# Mutating a nanobody against a RelE/ParE family toxin

The target is a bacterial RelE/ParE family toxin from a type II toxin-antitoxin system: MVDRPLPAVFFRTEAGREPVREWLQGLPKHERRIIGIDVMTVQYRWPLGMPLVRNLGSALWEICSTLPNRIARTLFFVHEGEIVLLHGFIKKTRKTPTEDRALALQRKNAYLKTS

The starting nanobody, numbered sequentially like the target, is: EVQLVESGGGVVQPGGSLRLSCVASRIDVSRRAMAWYRQTPGNQRDWLATINWIGTLFYADSVKGRFTVSRDNAKNTVYLQMNSLRPEDTALYYCRDMDDDYWGQGTLVTVSS

The predicted pose of the binder on its target:
């Protein structure tokens, strides 16, 4: 139990696309590795909070990954012992934009409907 | 209000060294991703180095091996140690809180023979 990480899964659209996986594949390899390590940290240590993980309300959480010259945010929720990765983006503003939060919430609700 | 105040700039000969300081107020540098940038007139700010909240260090290729970022949590201060300075290192140097995009006013470094 204590030594077993929670599985992390990618949200999948009805068309079979995995937006977070696609987003990660579009990043430079060294940035993708950093985000992957941070996701793994959450898998082993959940639940946890600031500075790595921020509560966005509505059962949404945000992993704040420090890249060399920018910040990545990976939005997720936890469902039936799994970390479900909903949306990822490069930070442009201090607060998580309403659009990014709304998209992650929409995907969470879609996931709950099909799971 | 968050303030970042850079200091330690000045005039130095090629091959010399300087240590820049960034004293922060109203944020805790130990819980932030803090970075150094520099800017020459008419150009964008160039990223140089980052120290994140767990102490992981990142450097631009142009300064790797010559510049070192560090911090002193007790003084809420981030440092940039600059060694083997070259004339092309002449610039206005800025400290940045990457998490909330606060910037300092900059400190001028001039490297001239």
């Amino acid at each position: 139990m204590v030594d077993r990480p929670l599985p992390a899964v990618f949200f999948r659209t009805e068309a079979g696309r995995e937006p977070v996986r696609e987003w990660l594949q579009g990043l430079p390899k060294h940035e993708r590795r950093i985000i992957g390590i941070d996701v793994m940290t959450v898998q082993y240590r959940w639940p946890l909070g600031m500075p790595l993980v921020r509560n966005l309300g509505s059962a949404l959480w945000e992993i704040c990954s420090t890249l060399p010259n920018r910040i990545a945010r990976t939005l997720f929720f936890v469902h039936e012992g799994e970390i479900v990765l909903l949306h990822g983006f490069i930070k442009k503003t201090r607060k998580t934009p309403t659009e990014d939060r709304a998209l992650a919430l929409q995907r969470k609700n879609a996931y709950l409907k099909t799971s | 209000e968050v303030q970042l105040v850079e200091s330690g700039g000045g005039v130095v000969q090629p091959g010399g060294s300087l240590r820049l300081s960034c004293v922060a107020s109203r944020i805790d540098v130990s819980r932030r991703a803090m970075a150094w940038y520099r800017q020459t007139p008419g150009n964008q700010r160039d990223w140089l180095a980052t120290i994140n909240w767990i102490g992981t260090l990142f450097y631009a290729d142009s300064v790797k091996g010559r510049f070192t970022v560090s911090r002193d949590n007790a003084k809420n201060t981030v440092y940039l140690q600059m060694n083997s300075l070259r004339p092309e290192d002449t610039a206005l140097y800025y400290c940045r809180d990457m998490d909330d995009d606060y910037w300092g006013q900059g400190t001028l470094v001039t490297v001239s023979s």

All structures and outcomes here are computed predictions, not laboratory measurements.

## Step 1: Met58 and Met100

The nanobody receives methionine in place of both Phe58 (CDR2) and Asp100 (CDR3). The starting design has no reliable docking position, so neither has known partners. Predicted affinity decreases. The variant's placement is also uncertain, and the start remains the working design.

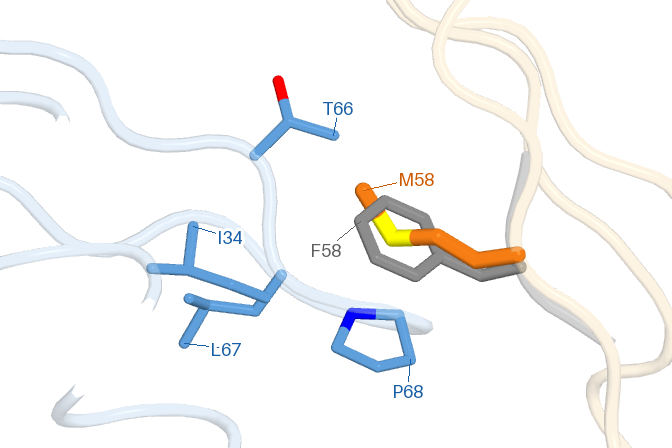
Methionine in place of Phe58 near target Ile34 and Thr66 to Pro68, with the old side chain gray, the new one orange and target residues blue. Throughout, dashed lines are the polar contacts of just the one model drawn; the discussion ignores those that don't recur across predictions.

## Step 2: Arg50, Leu58 and Asn100

Next come arginine in place of Thr50 and leucine in place of Phe58, both in CDR2, with asparagine in place of Asp100. None has established contacts. The variant is inferior by the score and is dropped, with no dependable structure to explain why.

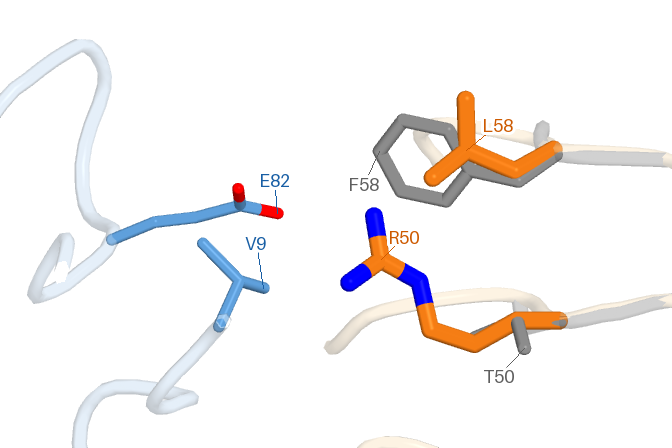
The mutations at 50 and 58 near target Val9 and Glu82, with the old binder laid onto the new pose.

## Step 3: Pro96 and Trp102

CDR3 takes proline in place of Arg96 and tryptophan in place of Tyr102, whose partners are likewise unknown. The pair is expected to hurt and is discarded. The binding geometry stays unresolved.

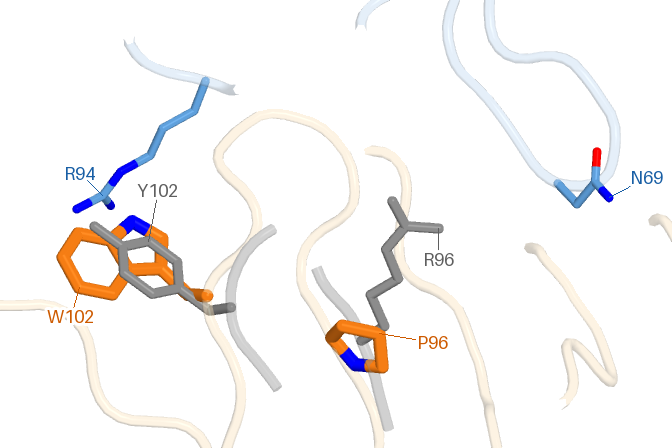
The mutations at 96 and 102 beside target Asn69 and Arg94.

## Step 4: Ile53, Val98 and Gly101

Isoleucine in place of Trp53 (CDR2) joins valine in place of Met98 and glycine in place of Asp101 (CDR3), all without defined contacts. Predicted affinity falls, so the start stays. No trustworthy complex emerges to single out a cause.

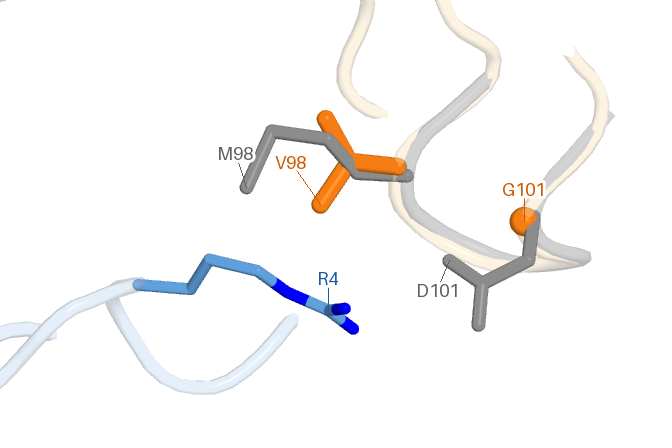
The mutations at 98 and 101 near target Arg4, with the old binder laid onto the new pose.

## Step 5: Leu58 and Ile98

Leucine in place of Phe58 accompanies isoleucine in place of Met98, exchanging hydrophobic residues of unknown role. This variant is inferior by the score and is set aside. Its docking remains too uncertain to interpret.

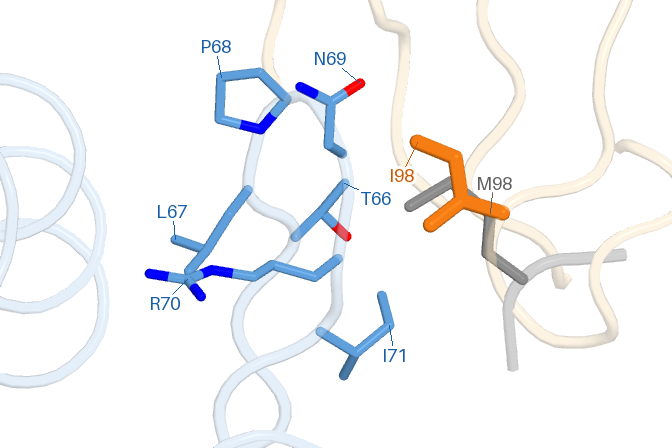
Isoleucine in place of Met98 beside target Thr66 to Ile71.

## Step 6: Met31, Asn50 and Met100

This step puts methionine in place of Arg31 (CDR1), asparagine in place of Thr50 and methionine in place of Asp100, none with known partners. Predicted affinity increases, and this becomes the working design.

A credible interface appears. Met31 rests against target Pro51, and Asn50 hydrogen-bonds to the backbone of target Leu67. Met100 lies against target Arg94 and hydrogen-bonds to it through its backbone. A nonpolar side chain plausibly suits the proline ring, and an amide the exposed backbone, but credit belongs to the three mutations together.

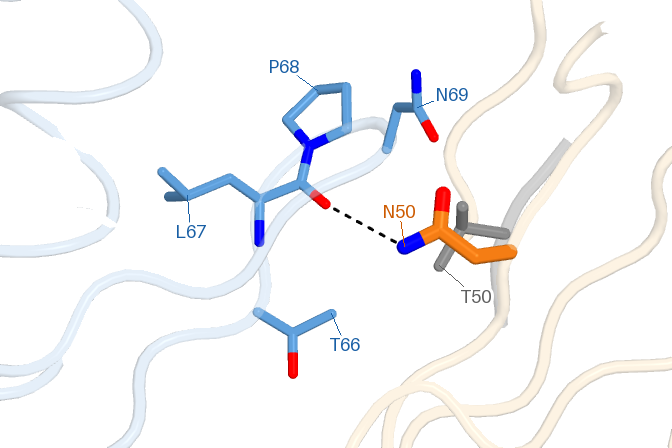
Asparagine in place of Thr50 beside target Thr66 to Asn69.

## Step 7: Asn101 and Trp102

Asparagine in place of Asp101 is paired with tryptophan in place of Tyr102. The aspartate forms a salt bridge with target Lys91, while the tyrosine leans on target Arg94. The pair is expected to hurt greatly and is rejected. The nanobody no longer docks reliably, perhaps because of the lost charge, the larger ring or both.

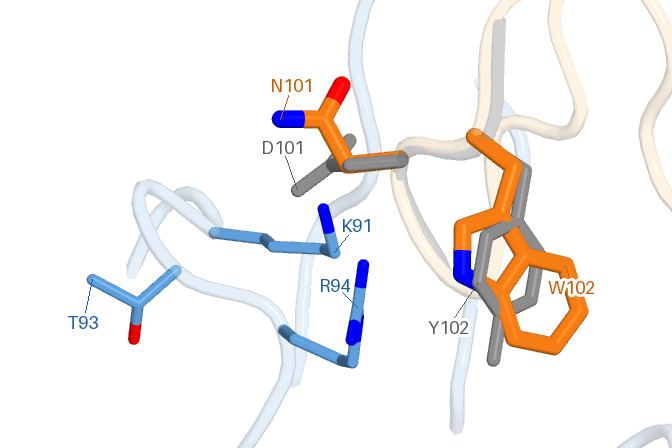
The mutations at 101 and 102 near target Lys91, Thr93 and Arg94, with the variant laid onto the earlier pose.

## Step 8: Asn101

Asparagine in place of Asp101, the partner of target Lys91, is now tested alone. Predicted affinity drops sharply, and aspartate stays. Docking is again uncertain. Since asparagine is similar in shape but neutral, the charge probably helps anchor this design.

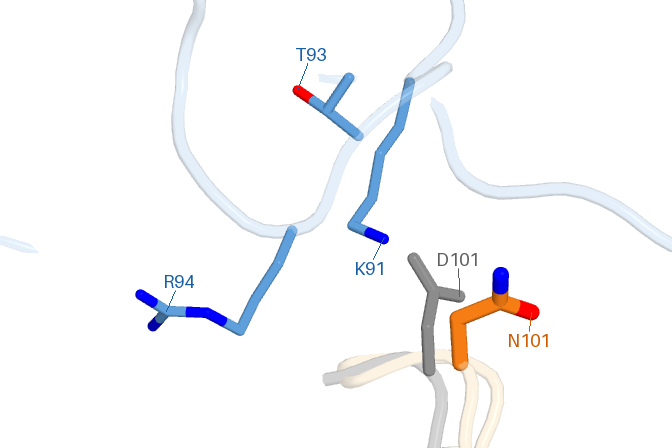
Asparagine in place of Asp101 beside target Lys91, Thr93 and Arg94.

## Step 9: Ser52

CDR2 receives serine in place of Asn52, which sits against target Thr66. The variant is superior by the score and is carried forward.

Serine keeps that contact. The binder's Phe58 now reaches Thr66 too, and Asn50 adds a hydrogen bond to the backbone of target Asn69, although Met98 leaves target Ile71. The smaller side chain may let CDR2 settle closer.

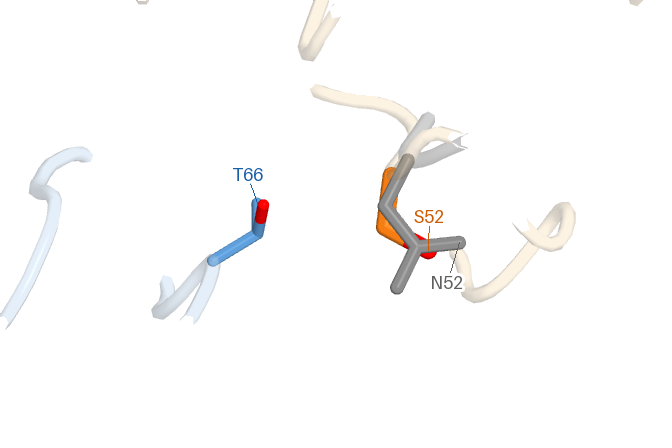
Serine in place of Asn52 beside target Thr66.

## Step 10: Leu98

The mutation is leucine in place of Met98, which lies along target Asn69 and Arg70 and hydrogen-bonds through its backbone to target Lys91. Predicted affinity decreases steeply, so methionine is retained. The complex loses its defined arrangement, suggesting that branched leucine cannot fit where a slender, flexible chain does.

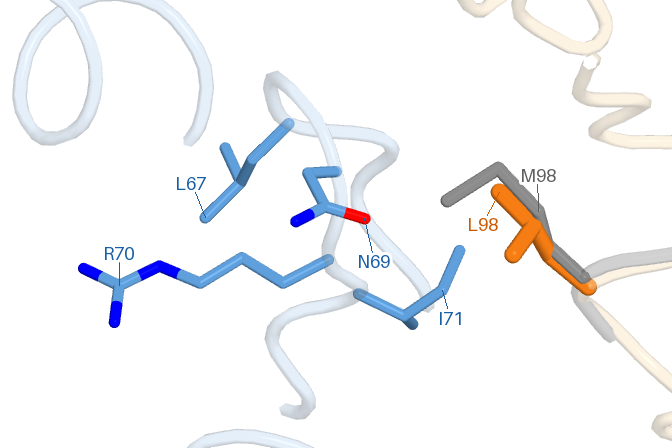
Leucine in place of Met98 near target Leu67 and Asn69 to Ile71, with the variant laid onto the earlier pose.

## Step 11: Tyr96 and Glu101

Tyrosine in place of Arg96 comes with glutamate in place of Asp101. Both old residues face target Lys91, the arginine as a like charge and the aspartate as a salt-bridge partner. The combination is far inferior by the score and is dropped. No reliable docking survives. Keeping a negative charge at 101 is not enough here, though either mutation could be responsible.

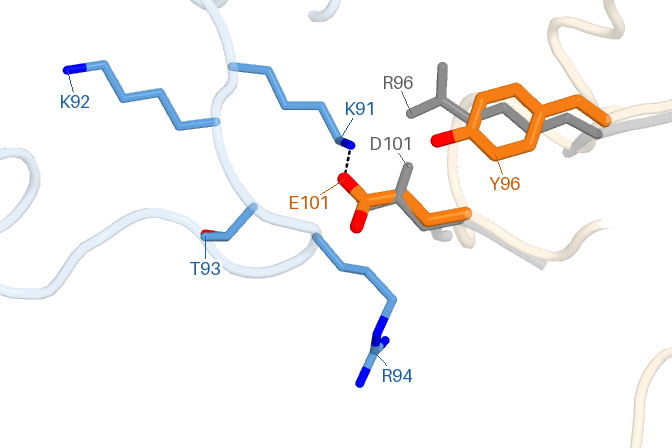
The mutations at 96 and 101 beside target Lys91 to Arg94.

## Step 12: Arg58, Asn96 and Asp102

The binder gets arginine in place of Phe58, asparagine in place of Arg96 and aspartate in place of Tyr102. Phe58 covers target Ile34, Thr66, Leu67 and Pro68, while Arg96 is near target Lys91 and Tyr102 touches target Arg94. The set is expected to hurt badly and is discarded. Placement becomes uncertain. A charge on the largely nonpolar patch under residue 58 is one possible cause, but it is not isolated.

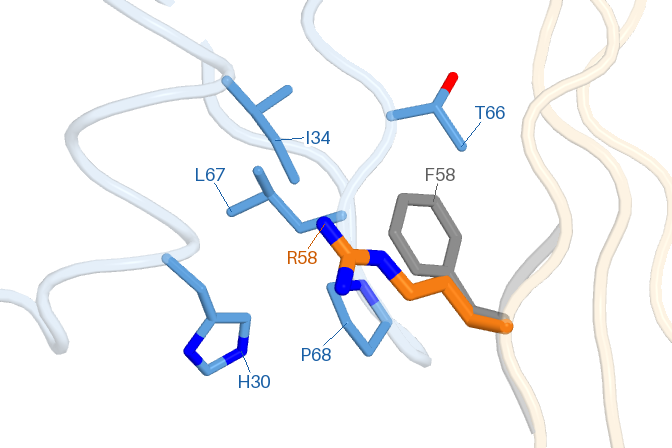
Arginine in place of Phe58 near target His30, Ile34 and Thr66 to Pro68, with the variant laid onto the earlier pose.

## Step 13: Pro53 and Met54

CDR2 takes proline in place of Trp53, which contacts target Pro51 and Leu52, and methionine in place of Ile54, which has no lasting contact. Predicted affinity rises, and both enter the working design.

Pro53 retains only target Pro51, which Met54 grazes. In CDR3, Met98 regains target Ile71, and Asp99 makes a backbone hydrogen bond to target Lys91. That lysine loses both its unfavorable neighbor Arg96 and its salt bridge with Asp101. The pair may improve the nanobody's overall seating.

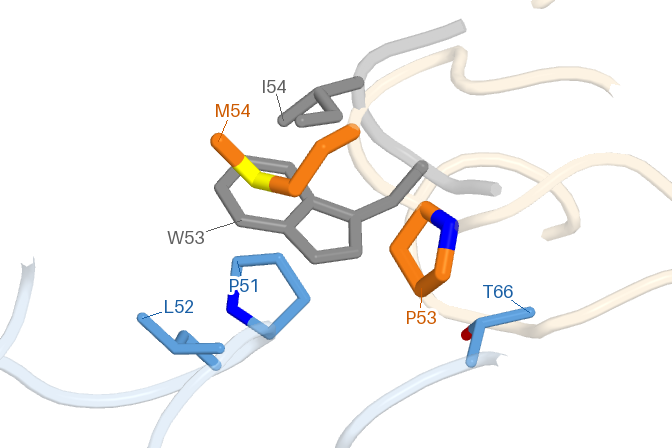
Proline in place of Trp53 and methionine in place of Ile54 near target Pro51, Leu52 and Thr66.

## Step 14: Ile57

This mutation puts isoleucine in place of Leu57, a CDR2 residue without a steady target partner. Predicted affinity is essentially unchanged, and leucine stays. Isoleucine finds no partner either, which probably explains the indifference, although neighboring Phe58 slips off target Thr66.

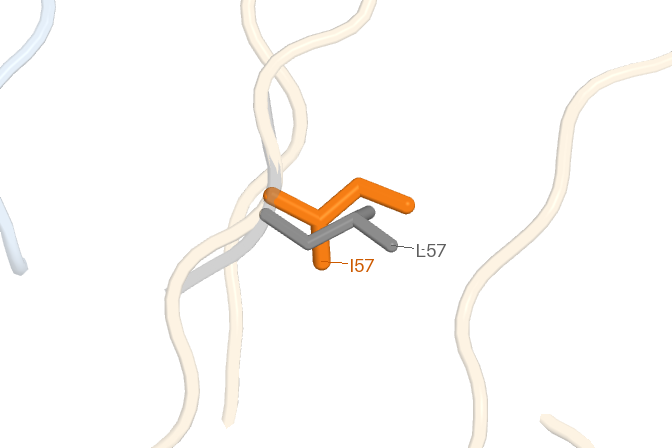
Isoleucine in place of Leu57, with no target residue close enough to draw.

## Step 15: Met58 and Asp100

Methionine in place of Phe58 is combined with aspartate in place of Met100. Phe58 covers target Ile34 and Thr66 to Pro68, and Met100 has a backbone hydrogen bond to target Arg94. The variant is about level by the score and is not adopted.

Met58 covers the same patch. Asp100 gives up the Arg94 bond and only brushes target Lys91, while Asn50 loses its bond to target Asn69. The mutations could each be neutral, or they could cancel.

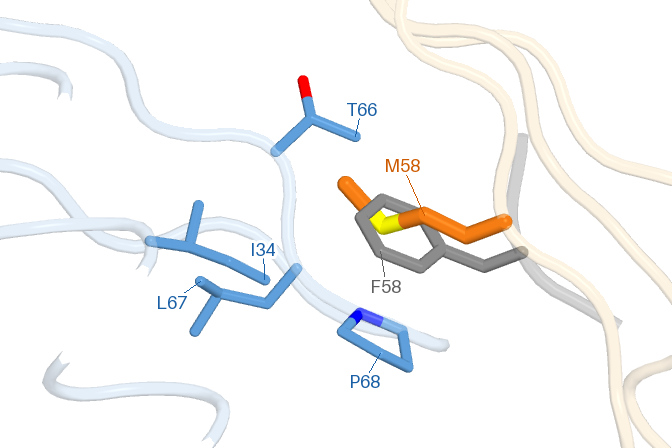
Methionine in place of Phe58 beside target Ile34 and Thr66 to Pro68.

## Step 16: Met58

Methionine in place of Phe58 is tried alone on the same patch. It is expected to help and joins the working design.

Met58 keeps the ring's contacts, and Asp101 recovers its salt bridge with target Lys91, though Asn50 again loses its bond to target Asn69. A flexible chain may follow this surface better than a rigid ring. The comparison suggests that Asp100 offset the benefit in step 15. Met58 was also part of the inferior variant in step 1, so context appears to matter.

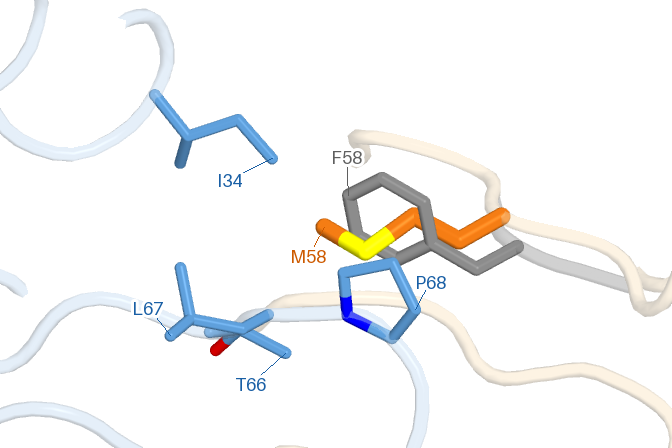
Methionine alone in place of Phe58 beside target Ile34 and Thr66 to Pro68.

## Step 17: Gln50

The binder receives glutamine in place of Asn50, which hydrogen-bonds to the backbone of target Leu67. Predicted affinity decreases markedly, and asparagine is kept.

Glutamine bonds to the backbones of target Leu67 and Asn69 and touches Pro68. However, Met58 loses target Thr66 and Leu67, and Met98 loses its bond to target Lys91. The longer side chain seems to gain contacts at its neighbors' expense.

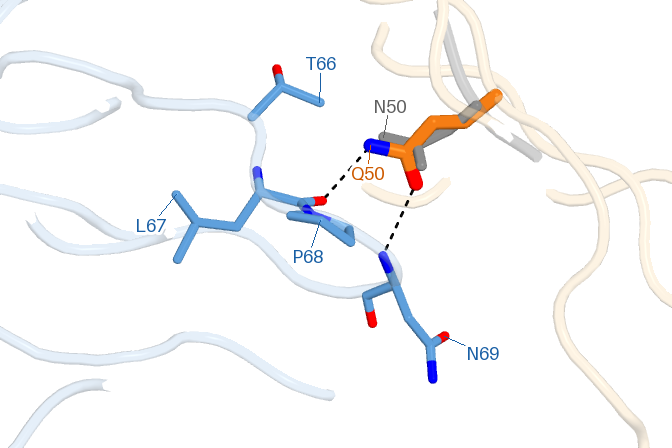
Glutamine in place of Asn50 beside target Thr66 to Asn69.

## Step 18: Tyr101

CDR3 takes tyrosine in place of Asp101, which is salt-bridged to target Lys91. The variant is inferior by the score and is not kept.

Tyr101 rests on target Thr93. The binder's Asp99 takes over the salt bridge, while Met98 loses its backbone bond to Lys91. The substitute charge pair may be why the penalty is milder than in step 8.

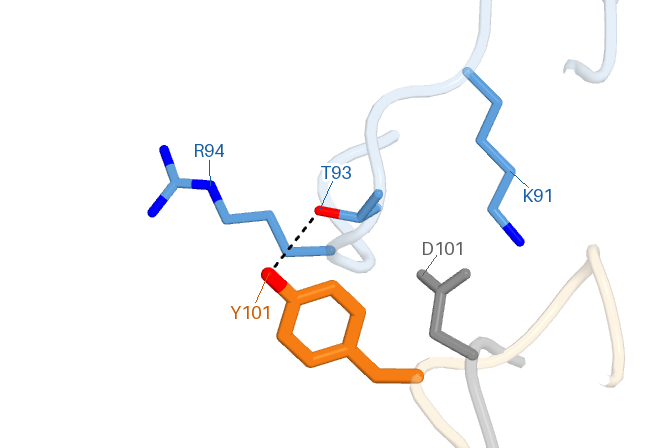
Tyrosine in place of Asp101 beside target Lys91, Thr93 and Arg94.

## The final design

The best design overall comes from step 16: EVQLVESGGGVVQPGGSLRLSCVASRIDVSMRAMAWYRQTPGNQRDWLANISPMGTLMYADSVKGRFTVSRDNAKNTVYLQMNSLRPEDTALYYCRDMDMDYWGQGTLVTVSS

It carries Met31, Asn50, Ser52, Pro53, Met54, Met58 and Met100. It is far superior to the start by the score, with moderate confidence in the modelled interface.

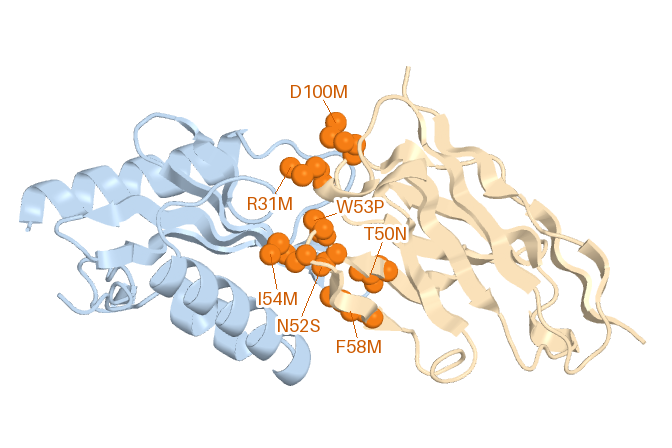
The final complex, with the target pale blue, the binder pale orange and the side chains that differ from the start as orange spheres.

## What this target wants from a binder

The predictions favor an interface centered on target Thr66 to Ile71. Flexible, unbranched methionines suit it, with binder Met58 spanning Ile34 and Thr66 to Pro68, and Met98 lying along Asn69 to Ile71. A short amide at binder position 50 bonds to the Leu67 backbone, and small Ala33 and Ser52 meet Thr66. The framework contributes Trp47 against Pro68 and Asn69, and Tyr37 hydrogen-bonded to Asn69.

On one flank, nonpolar binder Met31 and Pro53 cover target Pro51, with Met31 also reaching target Met50. On the other, target Lys91 takes backbone hydrogen bonds from binder residues 98 and 99 and a salt bridge from Asp101.

The predictions disfavor lengthening residue 50 to glutamine, branching residue 98 to leucine, and replacing Asp101 with neutral asparagine or tyrosine. Aspartate at 100 also looks less suitable than methionine.